The target is an AraC family transcriptional regulator from an unclassified Halomonas, possibly just one domain of the protein. Members of this family typically bind DNA to control gene expression.

Target sequence: MQETCDRLMGQAQAATGASSSVYRILMELPGDFPSMEQVACTLNMTSQTLRRRLEAEGTTFQIIADEVRSTLAHEYLRTTKFSVLDIAILLGFSNSAGFRKALKRWTGMIPSQIRR

The starting design is a helical minibinder of 65 residues: MPSPDERLAVALAKRARDGREWVRMMRESGYSDEEIEELAEGLINYLPPEEWEKLRKEVLEELRQ

This is the structural model for those sequences.
């Protein structure tokens, strides 16, 4: 039961580690939403190495990417007049239906409920 | 950090086949021709130079209509 010290050390490393770097890259890159392979390349490591580092920090690329997509979806819906299709494009969805489904999963809401 | 408008302009440029299609997509997204010209100039920061020059020429040609 020595998780408290290890958790605090892990949290400190996560604040300066791979998960923070992935979050920044996903929030800052323009255009299409980058793949894990592209993010790993930006960080000068393999996808396998990146995955292992994220797992050591208690997360995954998918968890971080979904958090970023949810955050950006909220921002676009509340601060722009972008169509749902344009937002889907920005977040790397093939179509608006896939985006609407993911948004409902993340937030429990549809686009019109967020825009108010 | 890129603005939401710059992010969309880049995302659409990666999907468009040429500058004419890009202008059409941008108009459908609600941008004025002045905004489209300004955003096309800014794509220099995000596209390979040769691709950007081709797109820019096609955009300017389309906007002259």
């Amino acid at each position: 039961m020595q998780e408290t010290c290890d958790r605090l050390m892990g949290q400190a490393q996560a604040a300066t580690g791979a998960s923070s770097s992935v979050y920044r890259i996903l929030m800052e890159l323009p255009g299409d939403f980058p793949s894990m392979e592209q993010v790993a390349c930006t960080l000068n490591m393999t996808s396998q190495t990146l995955r292992r580092r994220l797992e050591a920090e208690g997360t995954t690329f998918q968890i971080i990417a979904d958090e970023v997509r949810s955050t950006l979806a909220h921002e676009y819906l509340r601060t722009t007049k972008f169509s749902v299709l344009d937002i889907a494009i920005l977040l790397g969805f093939s179509n608006s239906a896939g985006f609407r489904k993911a948004l409902k999963r993340w937030t429990g809401m549809i686009p019109s409920q967020i825009r108010r | 950090m890129p603005s939401p408008d710059e992010r969309l302009a880049v995302a659409l440029a990666k999907r468009a086949r040429d500058g004419r299609e890009w202008v059409r997509m941008m108009r459908e997204s609600g941008y004025s021709d002045e905004e489209i010209e300004e955003l096309a100039e800014g794509l220099i920061n995000y596209l390979p130079p040769e691709e950007w020059e081709k797109l820019r020429k096609e955009v300017l040609e389309e906007l002259r209509q």

The site joins two stretches of the target, Leu26 to Asp32 and Leu72 to Leu90, each part helix and part loop. Every structure and binding effect described here is computed, and none is measured. Each variant is compared with the template, meaning the best design up to that point.

## Alanine at position 12

Problem: What happens when L12A shortens a leucine in the binder's first helix?

Solution: The variant is a far poorer predicted binder. Leu12 rests against the target's Ile89, and with alanine the complex cannot be modelled reliably. A methyl group is probably too short to maintain that hydrophobic contact.

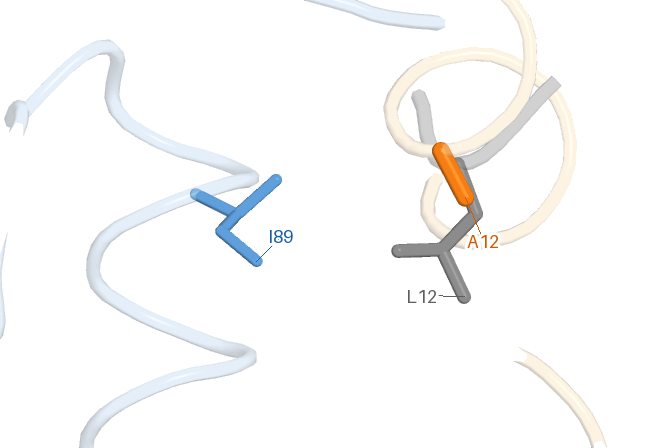
L12A beside the target's Ile89, with the old side chain gray, the new one orange and target residues blue. Dashes in these pictures mark polar contacts in a single prediction; the description keeps to bonds found in a majority of the models.

## Phenylalanine at position 11

Problem: How does the neighboring position respond to a ring, in A11F?

Solution: This replacement is predicted to be very harmful. The binder's Ala11 lies against the target's Gly31, while the variant finds no dependable placement. Glycine lets a helix come close, likely leaving too little room for phenylalanine.

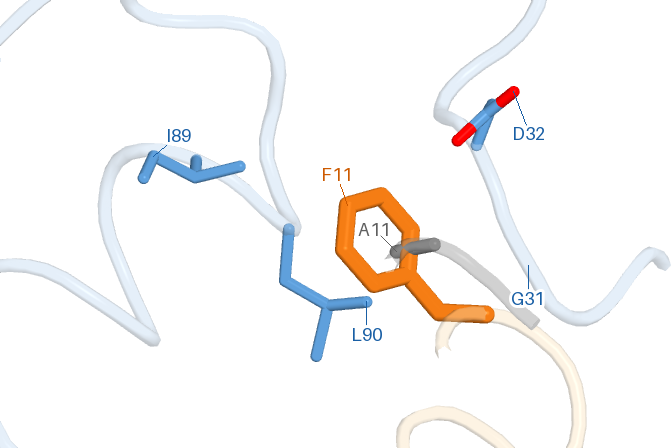
A11F with the target's Gly31, Asp32, Ile89 and Leu90.

## Leucine at position 7

Problem: What does R7L, which removes a positive charge, do to the design?

Solution: It is predicted to be harmless, though no improvement. The binder's Arg7 hydrogen-bonds to the backbone of the target's Met27 and Leu29 and touches Pro30 and Tyr76. Leucine keeps only Pro30, and the binder's Pro4 also leaves Tyr76. The contacts do not explain why these losses cost so little. The template keeps arginine.

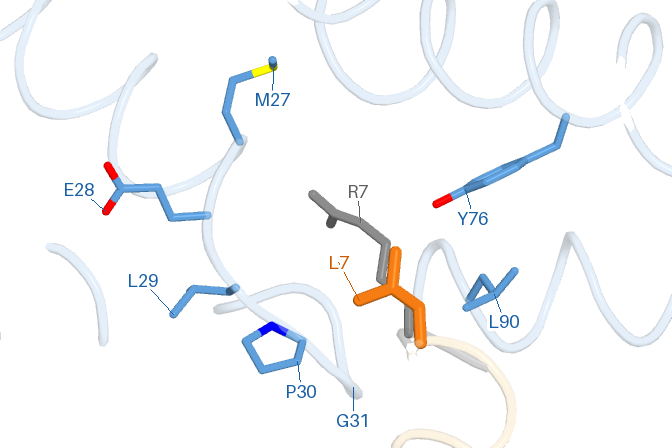
R7L with target residues including Met27, Leu29, Pro30 and Tyr76.

## Isoleucine at position 4

Problem: How does P4I fare near the beginning of the first helix?

Solution: It is inferior by the score. Isoleucine meets the same target residues as proline: Tyr76, Thr80 and Phe82. Elsewhere, the binder's Arg15 gains a hydrogen bond to the target's Ser94 backbone, while its Val10 loses the target's Pro30. The branched side chain may shift the helix without finding new partners of its own.

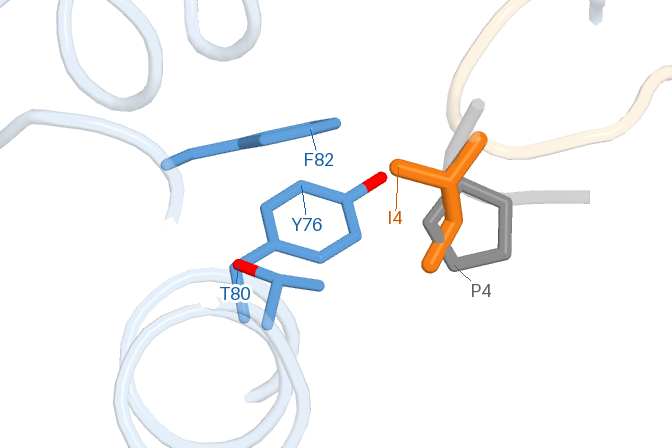
P4I with the target's Tyr76, Thr80 and Phe82.

## Positions 8, 12 and 14

Problem: What is the combined effect of L8F, L12E and K14R?

Solution: They give a poorer predicted binder, with an uncertain placement. In the template, Leu8 contacts the target's Phe82, Asp86 and Leu90, Leu12 contacts Ile89, and Lys14 only grazes Asp32. Putting a charge beside hydrophobic Ile89 is a plausible problem, but the three effects cannot be separated.

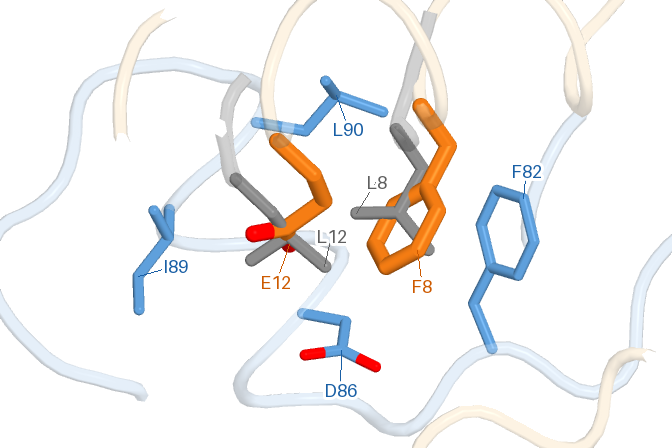
L8F and L12E with the target's Phe82, Asp86, Ile89 and Leu90.

## Tryptophan at position 12

Problem: What follows when L12W enlarges the side chain facing the target's Ile89?

Solution: The variant is a better predicted binder and becomes the template. Tryptophan retains the target's Ile89, reaches Leu85 and hydrogen-bonds to Asp86. The binder's Ala11 and Lys14 gain contacts with the target's Leu90 and Asp32, respectively, although Pro4 loses the target's Tyr76 and Arg7 its bond to Met27. Taken with L12A, this suggests that the patch rewards a broad hydrophobic side chain.

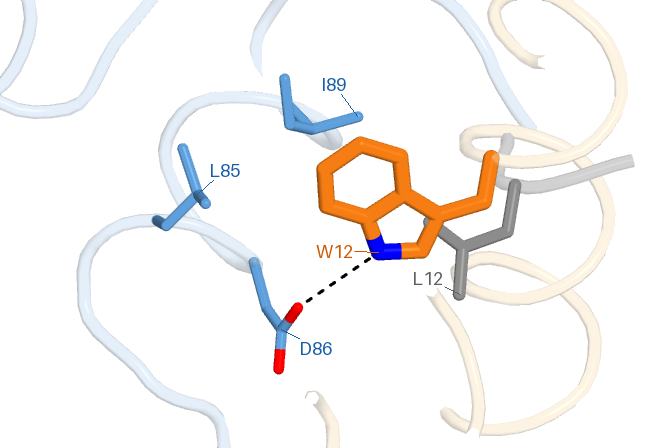
L12W with the target's Leu85, Asp86 and Ile89.

## Positions 5, 11 and 15

Problem: How does the new template take D5S, A11R and R15Q together?

Solution: The combination is predicted to be very harmful, and no trustworthy complex emerges. Beforehand, the binder's Asp5 skims the target's Phe82, Ala11 nestles against Gly31, Ile89 and Leu90, and Arg15 touches Ile89. Crowding at position 11 would fit the A11F result, although the other replacements may contribute.

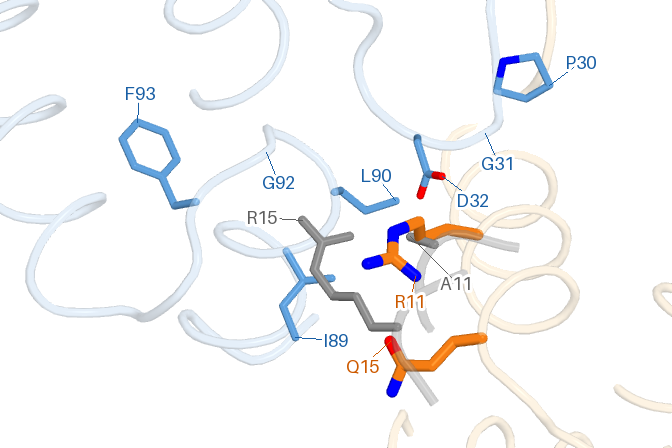
A11R and R15Q with target residues including Gly31, Asp32, Ile89 and Leu90.

## Glutamate at position 11

Problem: What does a negative charge do here, in A11E?

Solution: By the score, the variant is inferior. Glutamate keeps alanine's partners and hydrogen-bonds to the backbone of the target's Asp32, but it also brings two negative charges close together. Despite some gains near the binder's N-terminus, Trp12 loses the target's Leu85 and Asp86, and Lys14 loses Asp32. Repulsion and extra bulk probably outweigh the new bond.

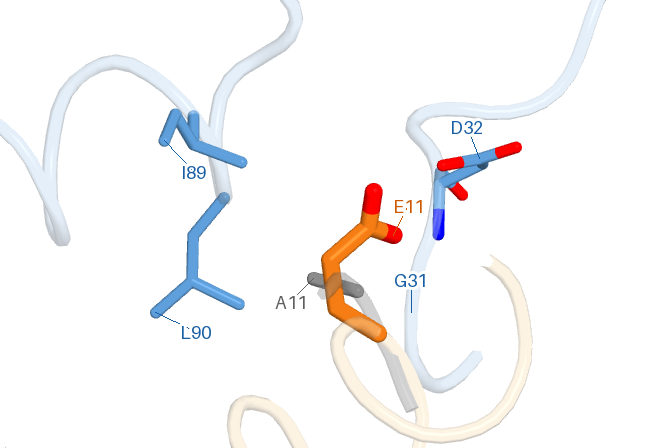
A11E with the target's Gly31, Asp32, Ile89 and Leu90.

## Positions 5, 8 and 15

Problem: What comes of combining D5P, L8F and R15K?

Solution: The result is a much poorer predicted binder that cannot be positioned with confidence. The replacements affect the binder's light touch on the target's Phe82, its Leu8 packing and its Arg15 contact with Ile89. Proline could disturb the helix and phenylalanine could crowd the interface, but neither is tested alone.

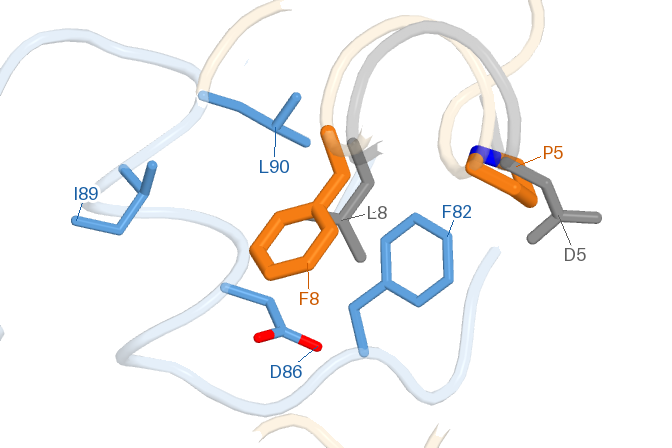
L8F and D5P with the target's Phe82, Asp86, Ile89 and Leu90.

## Positions 4, 5 and 8

Problem: How do P4Q, D5K and L8I act together?

Solution: This variant is far inferior by the score, and its binding mode is unresolved. All three original residues lie against or near the target's Phe82. Polar glutamine or differently branched isoleucine may suit that ring less well, though no single cause can be identified.

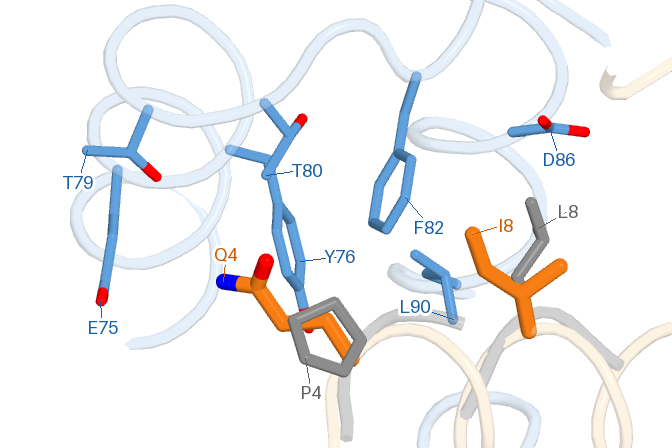
L8I and P4Q with target residues including Tyr76, Phe82, Asp86 and Leu90.

## Tyrosine at position 4

Problem: What does an aromatic replacement, P4Y, do at this end of the helix?

Solution: It is predicted to be helpful and is carried forward. In the template, proline touches only the target's Phe82. Tyrosine also packs against Glu75, Tyr76 and Thr80, and hydrogen-bonds to Glu75. A long, flat ring with a polar tip seems to suit this mixed surface in a way that isoleucine does not.

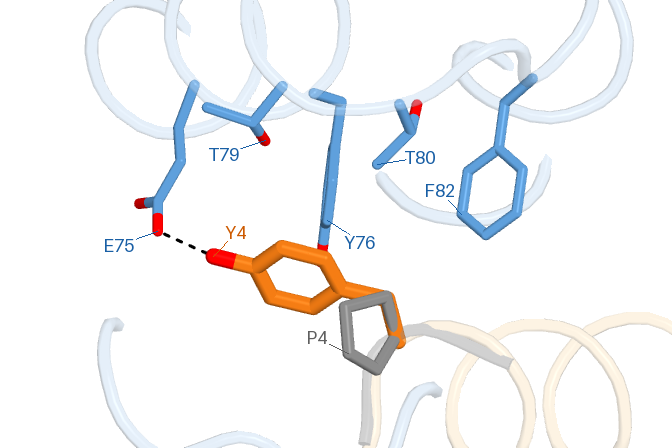
P4Y with the target's Glu75, Tyr76, Thr79, Thr80 and Phe82.

## Isoleucine at position 7

Problem: What does R7I do in the current template?

Solution: It yields a far poorer predicted binder. Arginine contacts the target's Pro30 and Gly31 and hydrogen-bonds to Tyr76, whereas isoleucine touches Pro30 and Leu90 without that bond. Since leucine is tolerated in the starting design, lost hydrogen bonding may not be the whole explanation. Branching next to the backbone, or the changed template, could matter too.

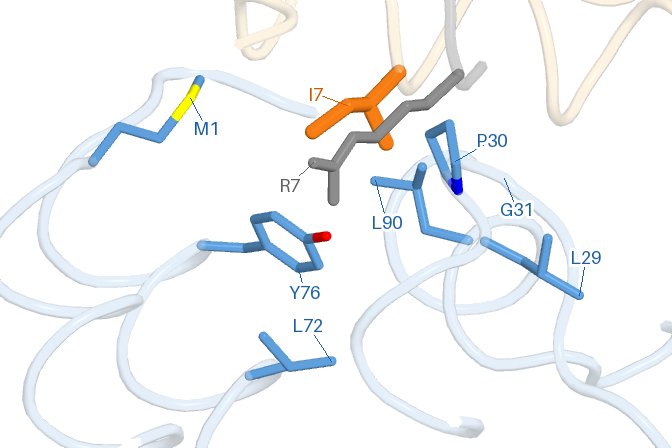
R7I with target residues including Pro30, Gly31, Tyr76 and Leu90.

## Positions 8, 18 and 29

Problem: What happens with L8G, D18S and S29K, spread over two helices and a loop?

Solution: The variant is superior by the score, so all three enter the template. Glycine gives up leucine's packing and merely brushes the target's Tyr76, Phe82 and Leu90. Position 18 has no lasting target contact before or after. The binder's Lys29 turns serine's hydrogen bond with the target's Asp86 into a salt bridge and also lies against Phe82.

Elsewhere, the binder's Arg7 gains bonds to the target's Leu26 and Met27 backbone and Asp5 meets Thr80, while Tyr4 loses its Glu75 bond and Thr80 contact. Glycine may allow a closer approach and lysine complements the acid, but the credit belongs to the set.

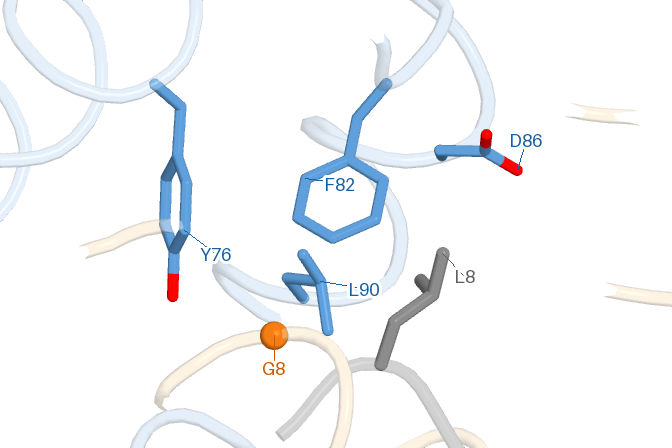
L8G with the target's Tyr76, Phe82, Asp86 and Leu90.

## Phenylalanine at position 39

Problem: What is the effect of L39F, in the binder's third helix?

Solution: It is predicted to be very harmful. Neither side chain stays in contact with the target, yet the binder's Lys29 loses packing against the target's Asp86, and Tyr4 takes over the target's Leu72 from Arg7. These small shifts hardly explain the drop, but the ring may disturb the binder's own fold.

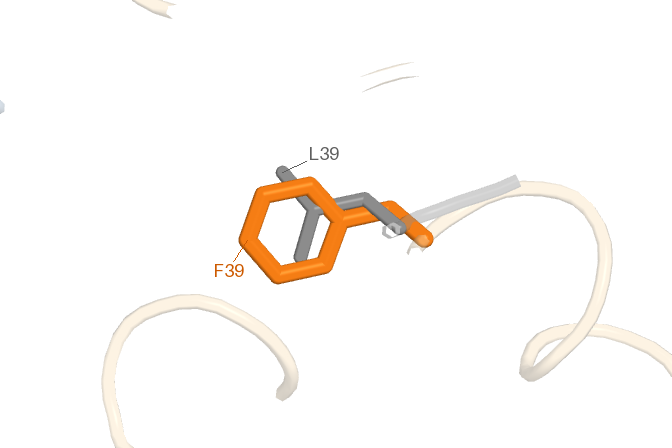
L39F, with no target residue close enough to be drawn.

## Phenylalanine at position 15

Problem: How does R15F fare near the target's Asp32 and Ile89?

Solution: The variant is much inferior by the score. The template's Arg15 forms a salt bridge with the target's Asp32. Phenylalanine packs against both Asp32 and Ile89 but cannot pair with the charge, which probably accounts for the loss.

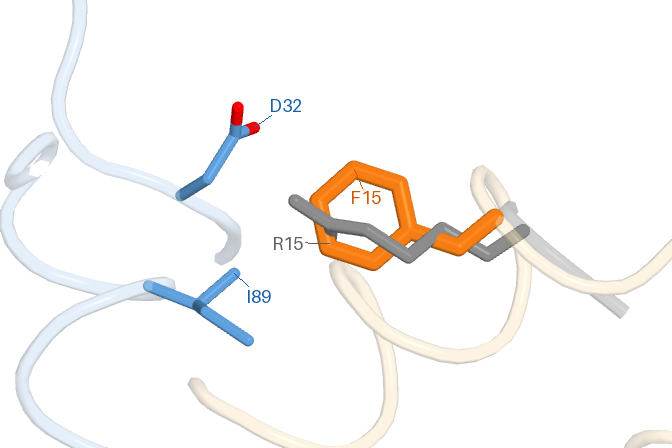
R15F with the target's Asp32 and Ile89.

## Arginine at position 44

Problem: What happens when I44R adds a charge to the third helix?

Solution: The replacement is predicted to be harmless, leaving the design about level. Neither residue engages the target consistently, and the template keeps isoleucine.

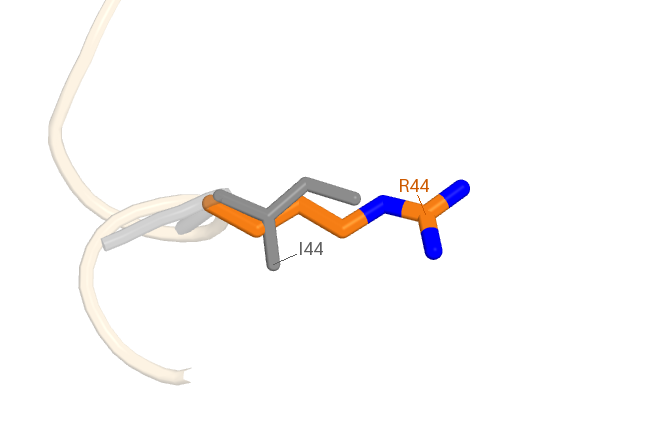
I44R, with no target residue near enough to show.

## Lysine at position 60

Problem: And what of L60K, in the fourth helix?

Solution: The variant is essentially equal by the score and is not adopted. Leucine and lysine both lack a steady partner on the target, which may explain the indifference.

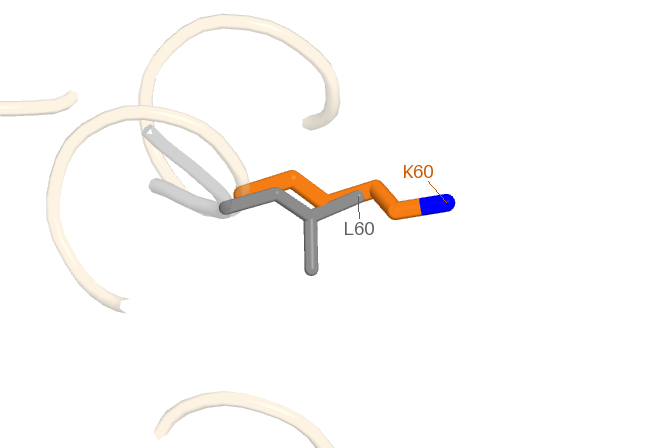
L60K, with no target residue within drawing range.

## Phenylalanine at position 22

Problem: What does W22F, a smaller ring in the second helix, do?

Solution: It gives a better predicted binder and is kept. Neither ring holds a contact with the target, but the binder's Tyr4 gains one with the target's Leu72. The effect is presumably indirect, perhaps through how the binder's helices settle together.

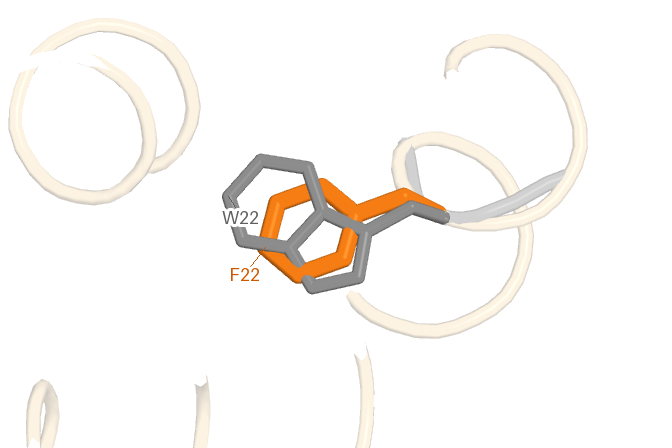
W22F, with no target residue close enough to appear.

## What the target wants

The W22F variant is the best design overall, a far better predicted binder than the start, with a confidently modelled interface. It carries P4Y, L8G, L12W, D18S, W22F and S29K.

Final sequence: MPSYDERGAVAWAKRARSGREFVRMMREKGYSDEEIEELAEGLINYLPPEEWEKLRKEVLEELRQ

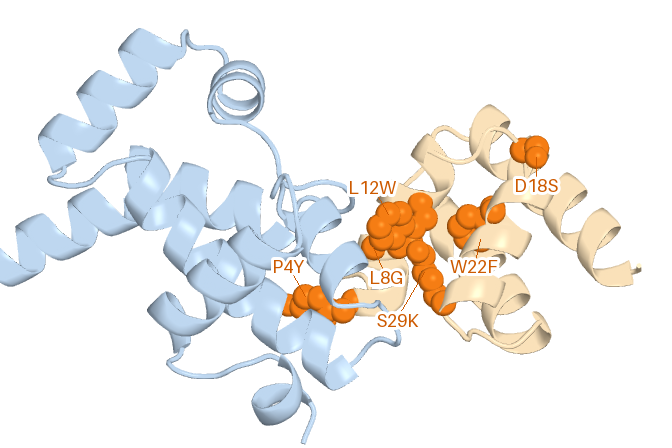
The final complex, with the target pale blue, the binder pale orange and side chains that differ from the start as orange spheres.

The predictions favor a first helix with aromatic residues at positions 4 and 12. Tyr4 finally packs against the target's Leu72, Glu75 and Tyr76, while Trp12 covers Phe82, Asp86, Ile89 and Leu90. Between them, position 11 does best as a small alanine against the target's Gly31, and glycine works at position 8 with its accompanying replacements.

The favored polar contacts come from basic side chains. The binder's Arg15 and Lys29 pair with the target's Asp32 and Asp86, respectively. Its Arg7 bonds to the target's Tyr76 and the backbone of Leu26, Met27 and Leu29, although leucine is tolerated there in the starting design.

The predictions argue against bulk or negative charge at position 11, alanine at 12, isoleucine at 4 or 7, and trading the charge at 15 for a ring. They also call for care away from the interface, where phenylalanine is favored at position 22 but strongly disfavored at 39.